# A minibinder interface with a CopG-family protein

The target is a CopG-family ribbon-helix-helix protein from Rubrivivax sp.

Target sequence: MSTTTVRLPEDLKLRLDKLAATDGKSTHAFMVEALADTADRIERQQAFEAEVKRRWQRFQRSGEYHTTDDLRAYAMALARGEEIDPPKPRKMIVPAHLKGPSRP

Starting minibinder: SVYEAIGTMSPKALEIYSKTRDPLKAVEYILGVLEKHKNEPFKALILLHSYAFEALEKLREALKQ

Co-folded model of the target and the binder:
Amino acid sequence: MSTTTVRLPEDLKLRLDKLAATDGKSTHAFMVEALADTADRIERQQAFEAEVKRRWQRFQRSGEYHTTDDLRAYAMALARGEEIDPPKPRKMIVPAHLKGPSRP
Amino acid sequence: SVYEAIGTMSPKALEIYSKTRDPLKAVEYILGVLEKHKNEPFKALILLHSYAFEALEKLREALKQ
């Protein structure tokens, strides 16, 4: 548990007081929740962007991919309850203009 | 379970699967969302297929229980 003091512009404080009151909360509770929500949203966005980067870099290094047809066949087999091995990825030679820096 | 596998895609994809009982429709939703990378269409396609494949593998594991 830690405490931080924040100076607020008067117009912002008045806006927060009104919003908190409408929500049935103290201004403090309203602000803590809003900051937590904002942090959560930013962290989720950062995690998503990192995962996108990892998947793209994997493709850049391996050239491996799946096609829509392979994935549709796989999905349909699973929906029918079939015991099926996942489709083997296809491989391409990655064009030079798609290769980024050689590392992450 | 099947719901856990679809939940790794997105809450909206889980809703679509639960209403339609069609895993392909849930995958198509994720592909549509990722197509919003409009400035890099080839990159978007590769990423869409990567996410879709992972979701299907999660579904396969959930069905084995």
């Amino acid at each position: 548990m830690s405490t931080t003091t924040v100076r607020l512009p008067e117009d912002l404080k008045l806006r927060l007081d009104k919003l908190a009151a409408t929500d049935g909360k103290s201004t403090h509770a309203f602000m803590v929740e809003a900051l937590a929500d904002t942090a959560d949203r930013i962290e989720r966005q950062q995690a998503f962007e990192a995962e996108v980067k990892r998947r793209w870099q994997r493709f850049q290094r391996s050239g491996e991919y799946h096609t829509t047809d392979d994935l549709r066949a796989y999905a349909m087999a699973l929906a029918r309850g079939e015991e099926i091995d996942p489709p083997k990825p296809r491989k391409m030679i990655v064009p030079a203009h798609l290769k980024g820096p050689s590392r992450p | 379970s099947v719901y856990e596998a679809i939940g790794t895609m997105s809450p909206k994809a889980l809703e679509i699967y639960s209403k339609t009982r069609d895993p392909l429709k849930a995958v198509e939703y994720i592909l549509g969302v990722l197509e919003k990378h409009k400035n890099e269409p080839f990159k978007a396609l590769i990423l869409l297929h990567s996410y879709a494949f992972e979701a299907l593998e999660k579904l396969r594991e959930a069905l084995k229980q």

Every structure here is modelled, and every gain, loss or tie is a computed estimate rather than a measurement.

## The nonpolar face of the binder's third helix

Step 1, F42M/E54Y/L56Q, scores below the starting design, which remains the working design. The variant has no reliable pose, so only the old contacts offer clues. Binder F42 lies against target W56, F59, M92 and L98, binder E54 pairs with target R55, and binder L56 meets target L71, Y74, A75 and L78. Polar glutamine plausibly suits that last, greasy patch poorly.

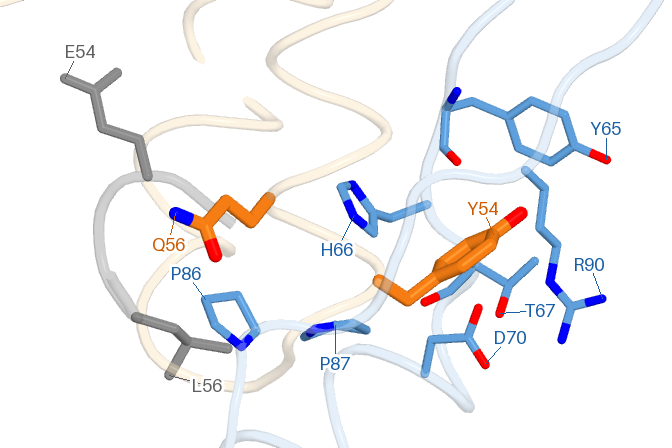
L56Q and E54Y are laid onto the earlier pose near target H66, P86 and P87, with old side chains gray, new ones orange and target residues blue. In every panel, a dashed line is a polar contact in that particular model; only those that persist from model to model count as bonds in the text.

In step 2, L34E/F53E/L56Y, predicted binding is reduced, again without a dependable model of the complex. Binder L34 has no steady contact, but F53 nestles among target H66, L71, Y74, P86 and P87. Burying a carboxylate there would probably be costly, and tyrosine may crowd the space of binder L56.

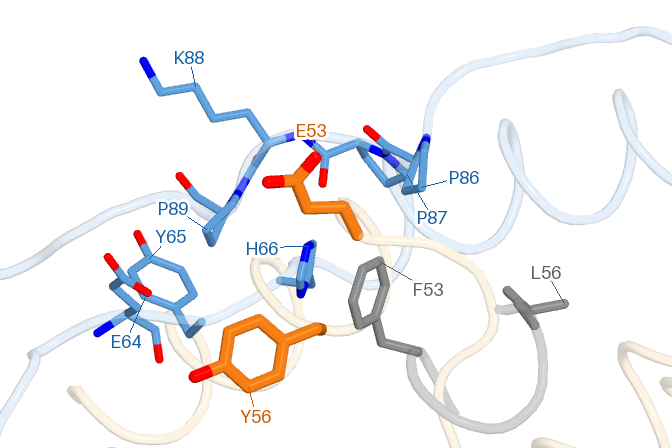
L56Y and F53E are overlaid on the earlier pose near target H66, P86 and P87.

Step 3, L34V/F42L/I46L, is expected to hurt. Binder I46 normally touches target W56, F59 and Y65, right beside F42. All the replacements stay hydrophobic, so shape may matter here, though the pose is too uncertain to show how.

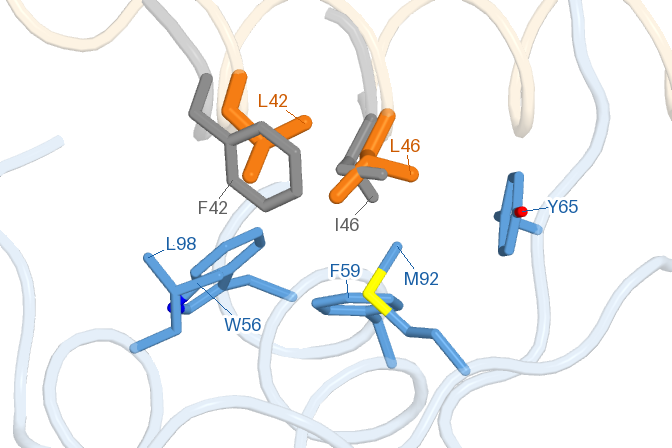
I46L and F42L appear with target W56, F59, Y65, M92 and L98.

## Around target R55 and Y74

With L24I/L47I/E54N, step 4 leaves predicted binding essentially unchanged and is not kept. Binder I47 covers target V52, R55 and W56 as leucine did, while position 24 makes no lasting contact. Binder N54 trades the salt bridge to target R55 for a hydrogen bond and removes a negative charge near target E51, effects that may cancel.

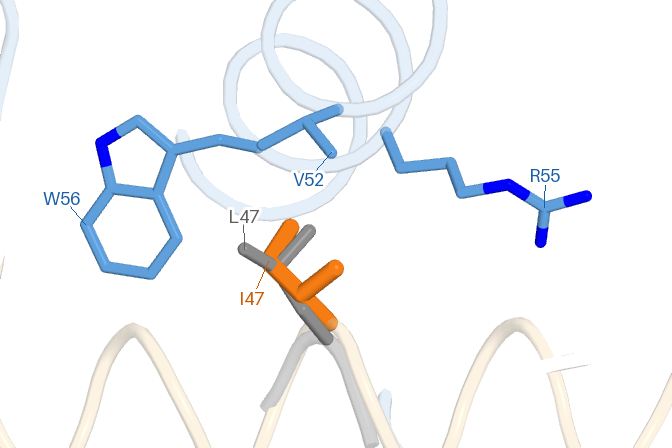
L47I is shown with target V52, R55 and W56.

Step 5, Y51F/E54K/K64R, scores level with the working design and is set aside. Binder F51 retains tyrosine's contacts with target F48, E51 and R55 and adds V52, so the hydroxyl seems dispensable. Binder K54 only grazes target R55, and R64 finds no steady partner. The binder's first helix reaches target F48 and V52, without net benefit.

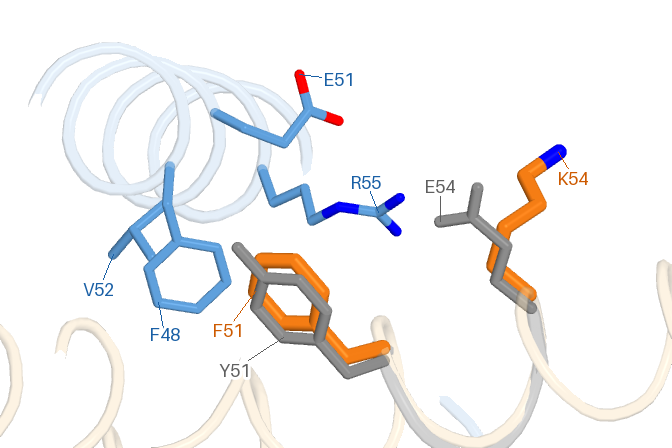
Y51F and E54K appear with target F48, E51, V52 and R55.

L47K/F53M/L56Q, in step 6, reduces predicted binding and yields no trustworthy pose. A charge replaces the binder leucine against target V52 and W56, a flexible chain replaces the ring beside target P86 and P87, and an amide faces target L71 and L78. Any of these could weaken the packing.

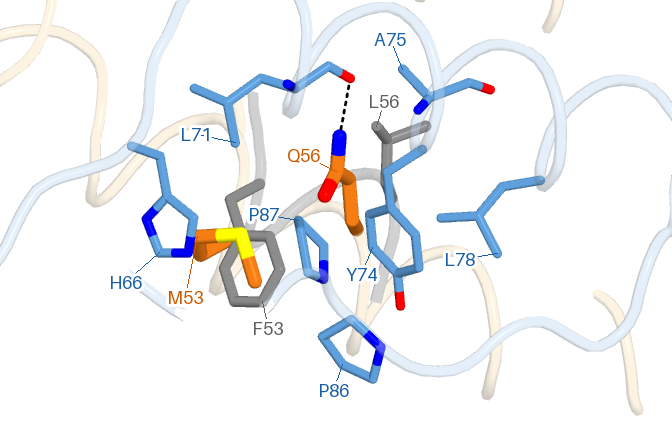
F53M and L56Q are shown with target L71, Y74, L78, P86 and P87.

Step 7, L47I/Y51H/F53E, scores below the working design, with its placement unresolved. Since L47I was tolerated in step 4, suspicion falls on the charge at binder position 53 or on the smaller, more polar histidine facing target F48.

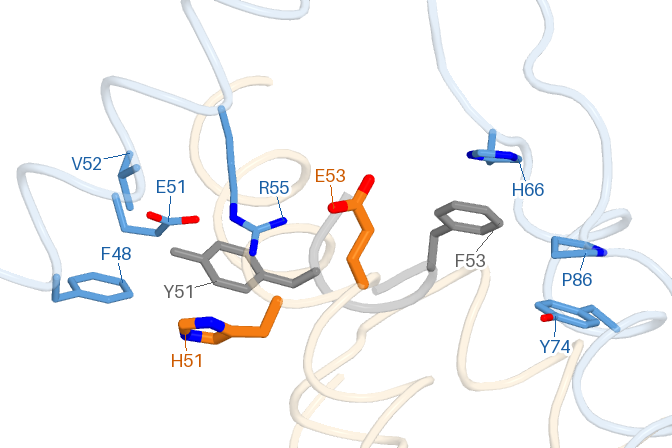
F53E and Y51H are overlaid on the earlier pose near target F48, R55, H66 and Y74.

Step 8, I46Y/F53Y/E57F, is expected neither to help nor to hurt, and is dropped. Binder Y46 keeps isoleucine's partners and adds a hydrogen bond to the backbone of target R55, while binder F57 rests on target P86. Losses may offset this: binder Y53 leaves target Y74, binder L47 leaves target R55 and W56, and binder L63 leaves target L78.

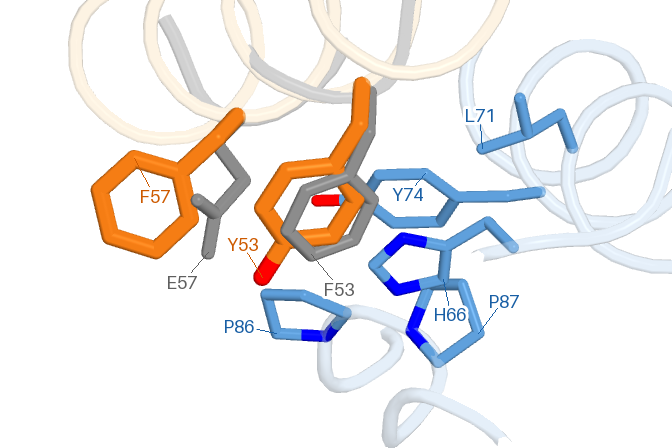
F53Y and E57F appear with target H66, L71, Y74, P86 and P87.

## The W56 patch and the L78 rim

Step 9, G32A/F42V/L47F, scores far above the starting design and becomes the working design. The edited contacts do not explain this: binder V42 only brushes target L98, and binder F47 keeps target V52 and W56 but loses R55. Elsewhere, binder I6 gains target F48, and binder L24 and V27 gain target A79 and A75. Binder A32, in the second helix, has no steady target contact, but alanine favors helices more than glycine does and may firm up the scaffold.

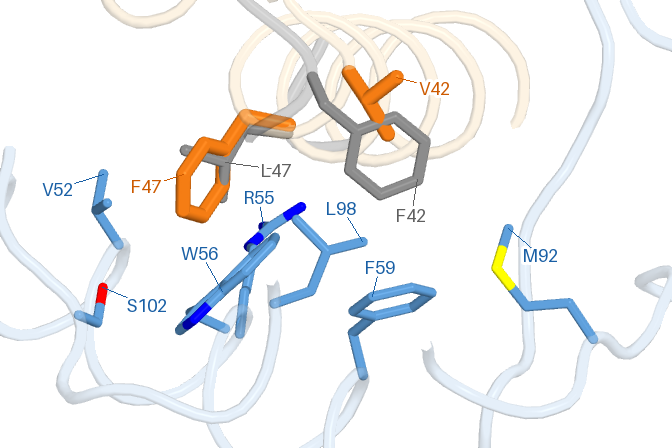
L47F and F42V are shown with target V52, R55, W56, F59, M92 and L98.

Predicted binding is unchanged in step 10, V27L/E57R/R60E, so the edits are not retained. Binder E60 takes over the hydrogen bond to target Y74 from E57, but gives up arginine's bond to the backbone of target I84. Binder R57 lies on target Y74 and P86. Binder L27 reaches target L78 as binder L56 and L63 lose it, suggesting that contacts are merely redistributed.

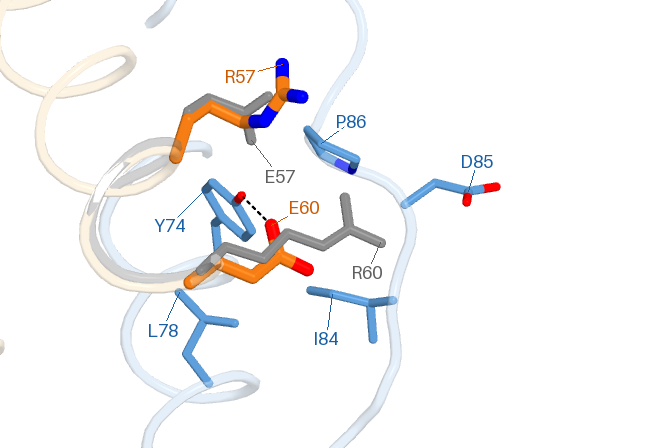
R60E and E57R appear with target Y74, L78, I84, D85 and P86.

## The H66–T68 loop and neighboring surfaces

Step 11, H49L/E54M/L56V, is expected to hurt. Binder H49 hydrogen-bonds to target T68 and the backbone of target H66, which a leucine side chain cannot do. Binder M54 forfeits the salt bridge to target R55, and the shorter V56 no longer reaches target L71 or L78. Each loss could contribute.

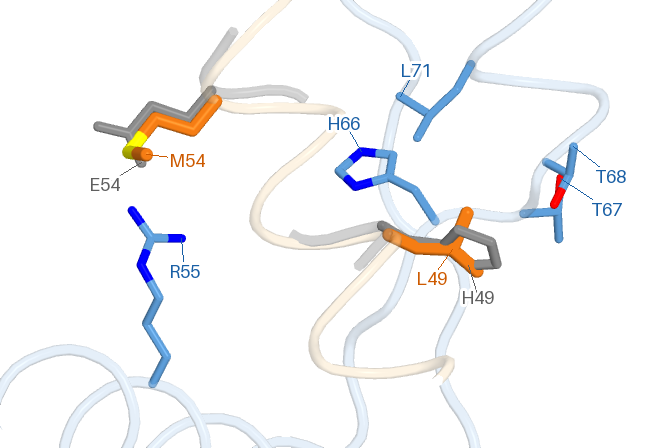
H49L and E54M are shown with target R55, H66, T67, T68 and L71.

In step 12, L31F/H49Y/L56S, predicted binding is sharply reduced and no credible pose emerges. Larger rings replace binder L31, beside target R72 and A75, and binder H49, against the target loop. They may not fit, while serine would probably leave the patch beneath binder L56 uncovered.

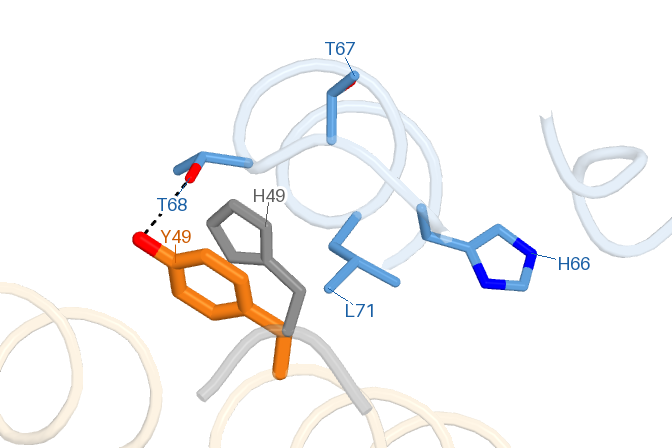
H49Y appears with target H66, T67, T68 and L71.

Step 13, P23F/I46L/F47V, scores far below the working design. Binder L46 and V47 still touch the surface around target W56, and F23 finds no steady partner. However, the pose shifts, and binder I6, L24 and V27 lose the contacts gained in step 9. Preserving local contacts appears insufficient when the whole binder sits differently.

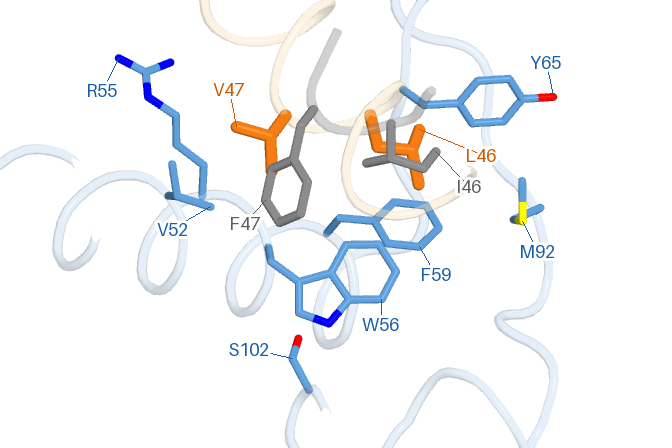
I46L and F47V are shown with target V52, R55, W56, F59 and Y65.

V27I/L31D/H49N, step 14, scores about even with the working design and is left behind. Binder N49 preserves the hydrogen bonds to target H66 and T68, suggesting that a compact polar group can stand in for histidine. Binder D31 and E35 form salt bridges with target R72, and binder I27 exchanges target A79 for L78. Thinner packing by binder Y51, F53 and L56 may cancel any gain.

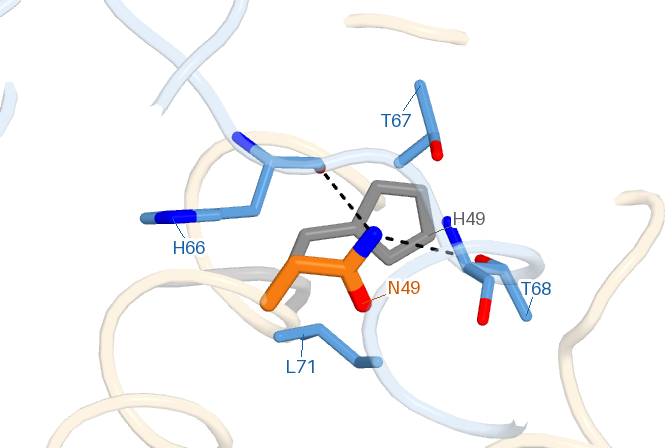
H49N appears with target H66, T67, T68 and L71.

## Along the third helix, from target L98 to P86

Step 15, V42Q/F53L/E54D, leaves predicted binding unchanged and is not adopted. Binder L53 holds target H66, L71 and Y74 but loses P86 and P87, so a ring seems optional here. Binder D54 maintains the salt bridge to target R55, and binder Q42 leans on target L98.

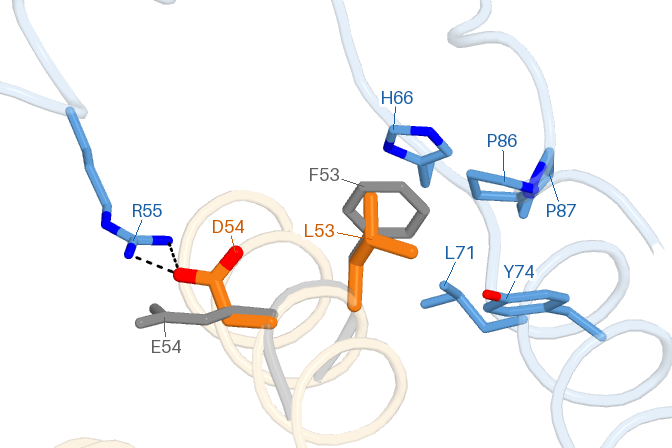
F53L and E54D are shown with target R55, H66, L71, Y74, P86 and P87.

Step 16, Y3F/F53W/L56Q, is expected to hurt badly, and the complex cannot be modelled with confidence. Binder Y3 had touched target P104, at the chain's end. Tryptophan may be too bulky for the pocket of binder F53, but L56Q, also present in the declines of steps 1 and 6, is an equally plausible cause.

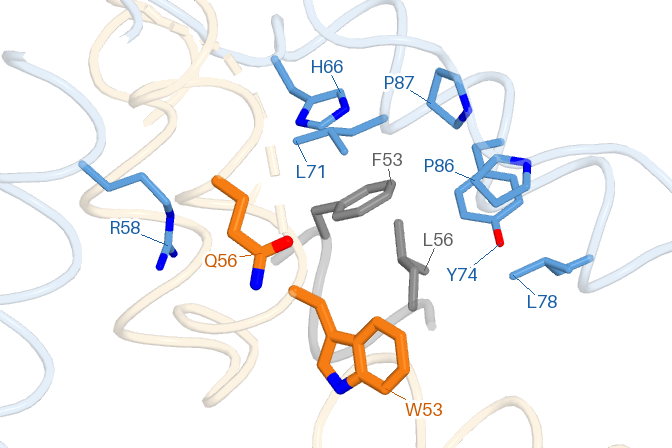
F53W and L56Q are overlaid on the earlier pose near target H66, L71, Y74 and L78.

Step 17, F47E/F53S/E54G, greatly reduces predicted binding and leaves the pose undetermined. The binder loses the rings that met target W56 and Y74, along with its salt bridge to target R55. Glycine may also loosen the helix.

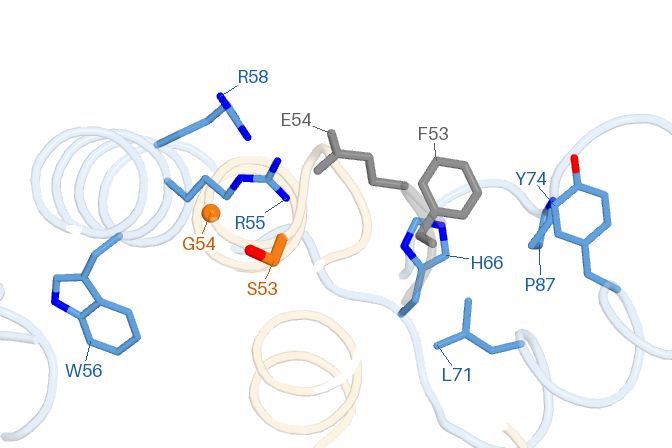
F53S and E54G are overlaid on the earlier pose near target R55, H66, L71 and Y74.

With E54Y/E57I/R60Y, step 18 scores below the working design. Binder Y54 scarcely reaches target R55, binder I57 touches target Y74 and P86 without hydrogen bonding, and binder Y60 keeps target L78 but loses P86 and the backbone bond to I84. The added nonpolar surface apparently fails to repay the lost polar links.

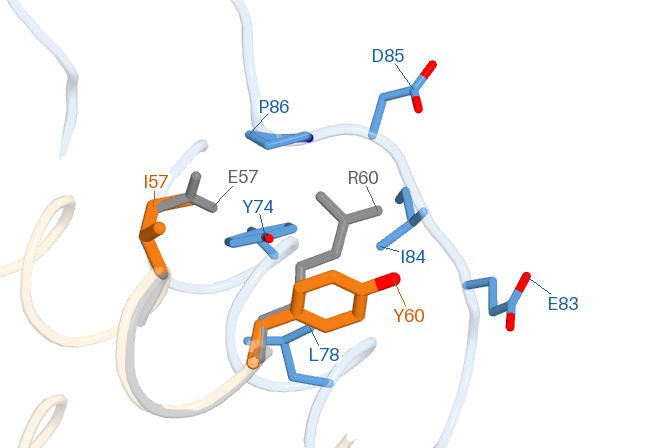
R60Y and E57I appear with target Y74, L78, I84 and P86.

In step 19, E4A/V42F/F47L, predicted binding is improved, and the edits are kept. Binder F42 again spans target W56, F59, M92 and L98, and binder L47 regains target R55. This fuller packing is a likely explanation, although A4, with no steady target contact, could help by stabilizing the binder's first helix.

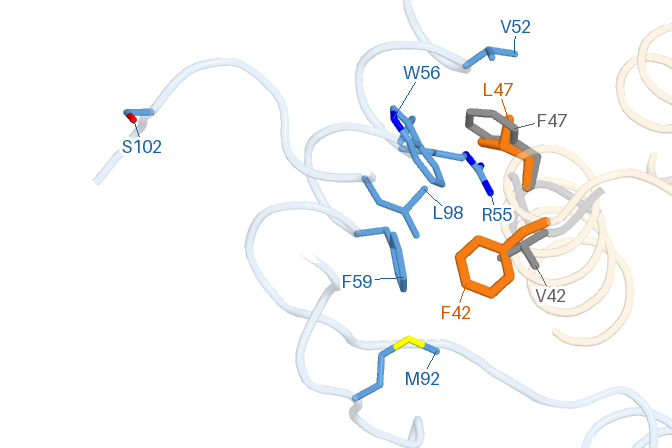
F47L and V42F are shown with target V52, R55, W56, F59, M92 and L98.

## The assembled interface

The design from step 19 is the best overall, with a confidently modelled interface, and scores far above the start.

Final sequence: SVYAAIGTMSPKALEIYSKTRDPLKAVEYILAVLEKHKNEPFKALILLHSYAFEALEKLREALKQ

With positions 42 and 47 restored, it differs from the start only by E4A/G32A. Neither alanine makes steady contact with the target, so their joint benefit is presumably indirect, perhaps through firmer helices that seat the binder better. Neither is tested alone.

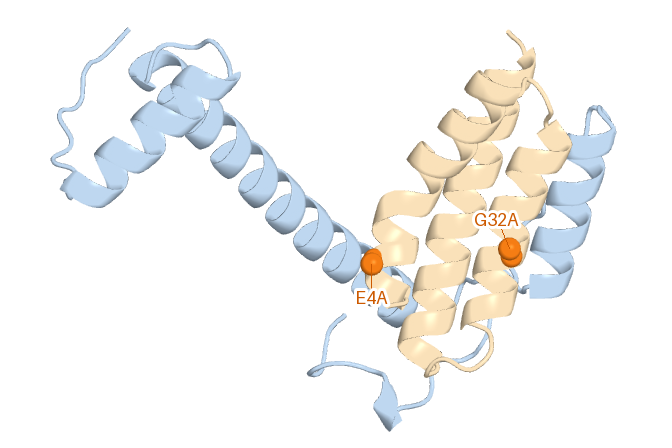
The final complex shows the target in pale blue, the binder in pale orange and the side chains changed from the start as orange spheres.

## What the target asks of a binder

The predictions favor a hydrophobic stripe on the binder's third helix: F42, I46 and L47 around target W56, an aromatic residue at 51 against target F48, and F53 and L56 around target L71 and Y74. Every variant replacing binder L56 scores lower, though always alongside other edits. Binder position 53 tolerates tyrosine or leucine, and position 42 is more forgiving than its broad contacts suggest. Nonpolar side chains on the second helix extend the interface over target L71, A75 and A79.

Among the binder's polar positions, the predictions favor histidine or asparagine at 49 for the target's H66–T68 loop, a polar residue at 54 beside target R55, and hydrogen-bonding side chains at 57 and 60 near target Y74 and I84. Binder S50 also bonds to target R55, but is never varied.

The computed results argue against charges at binder positions 47 and 53, small or polar residues at 56, and trading the rim's polar links for hydrophobic bulk. They also favor attention to helix-forming residues away from the contact surface.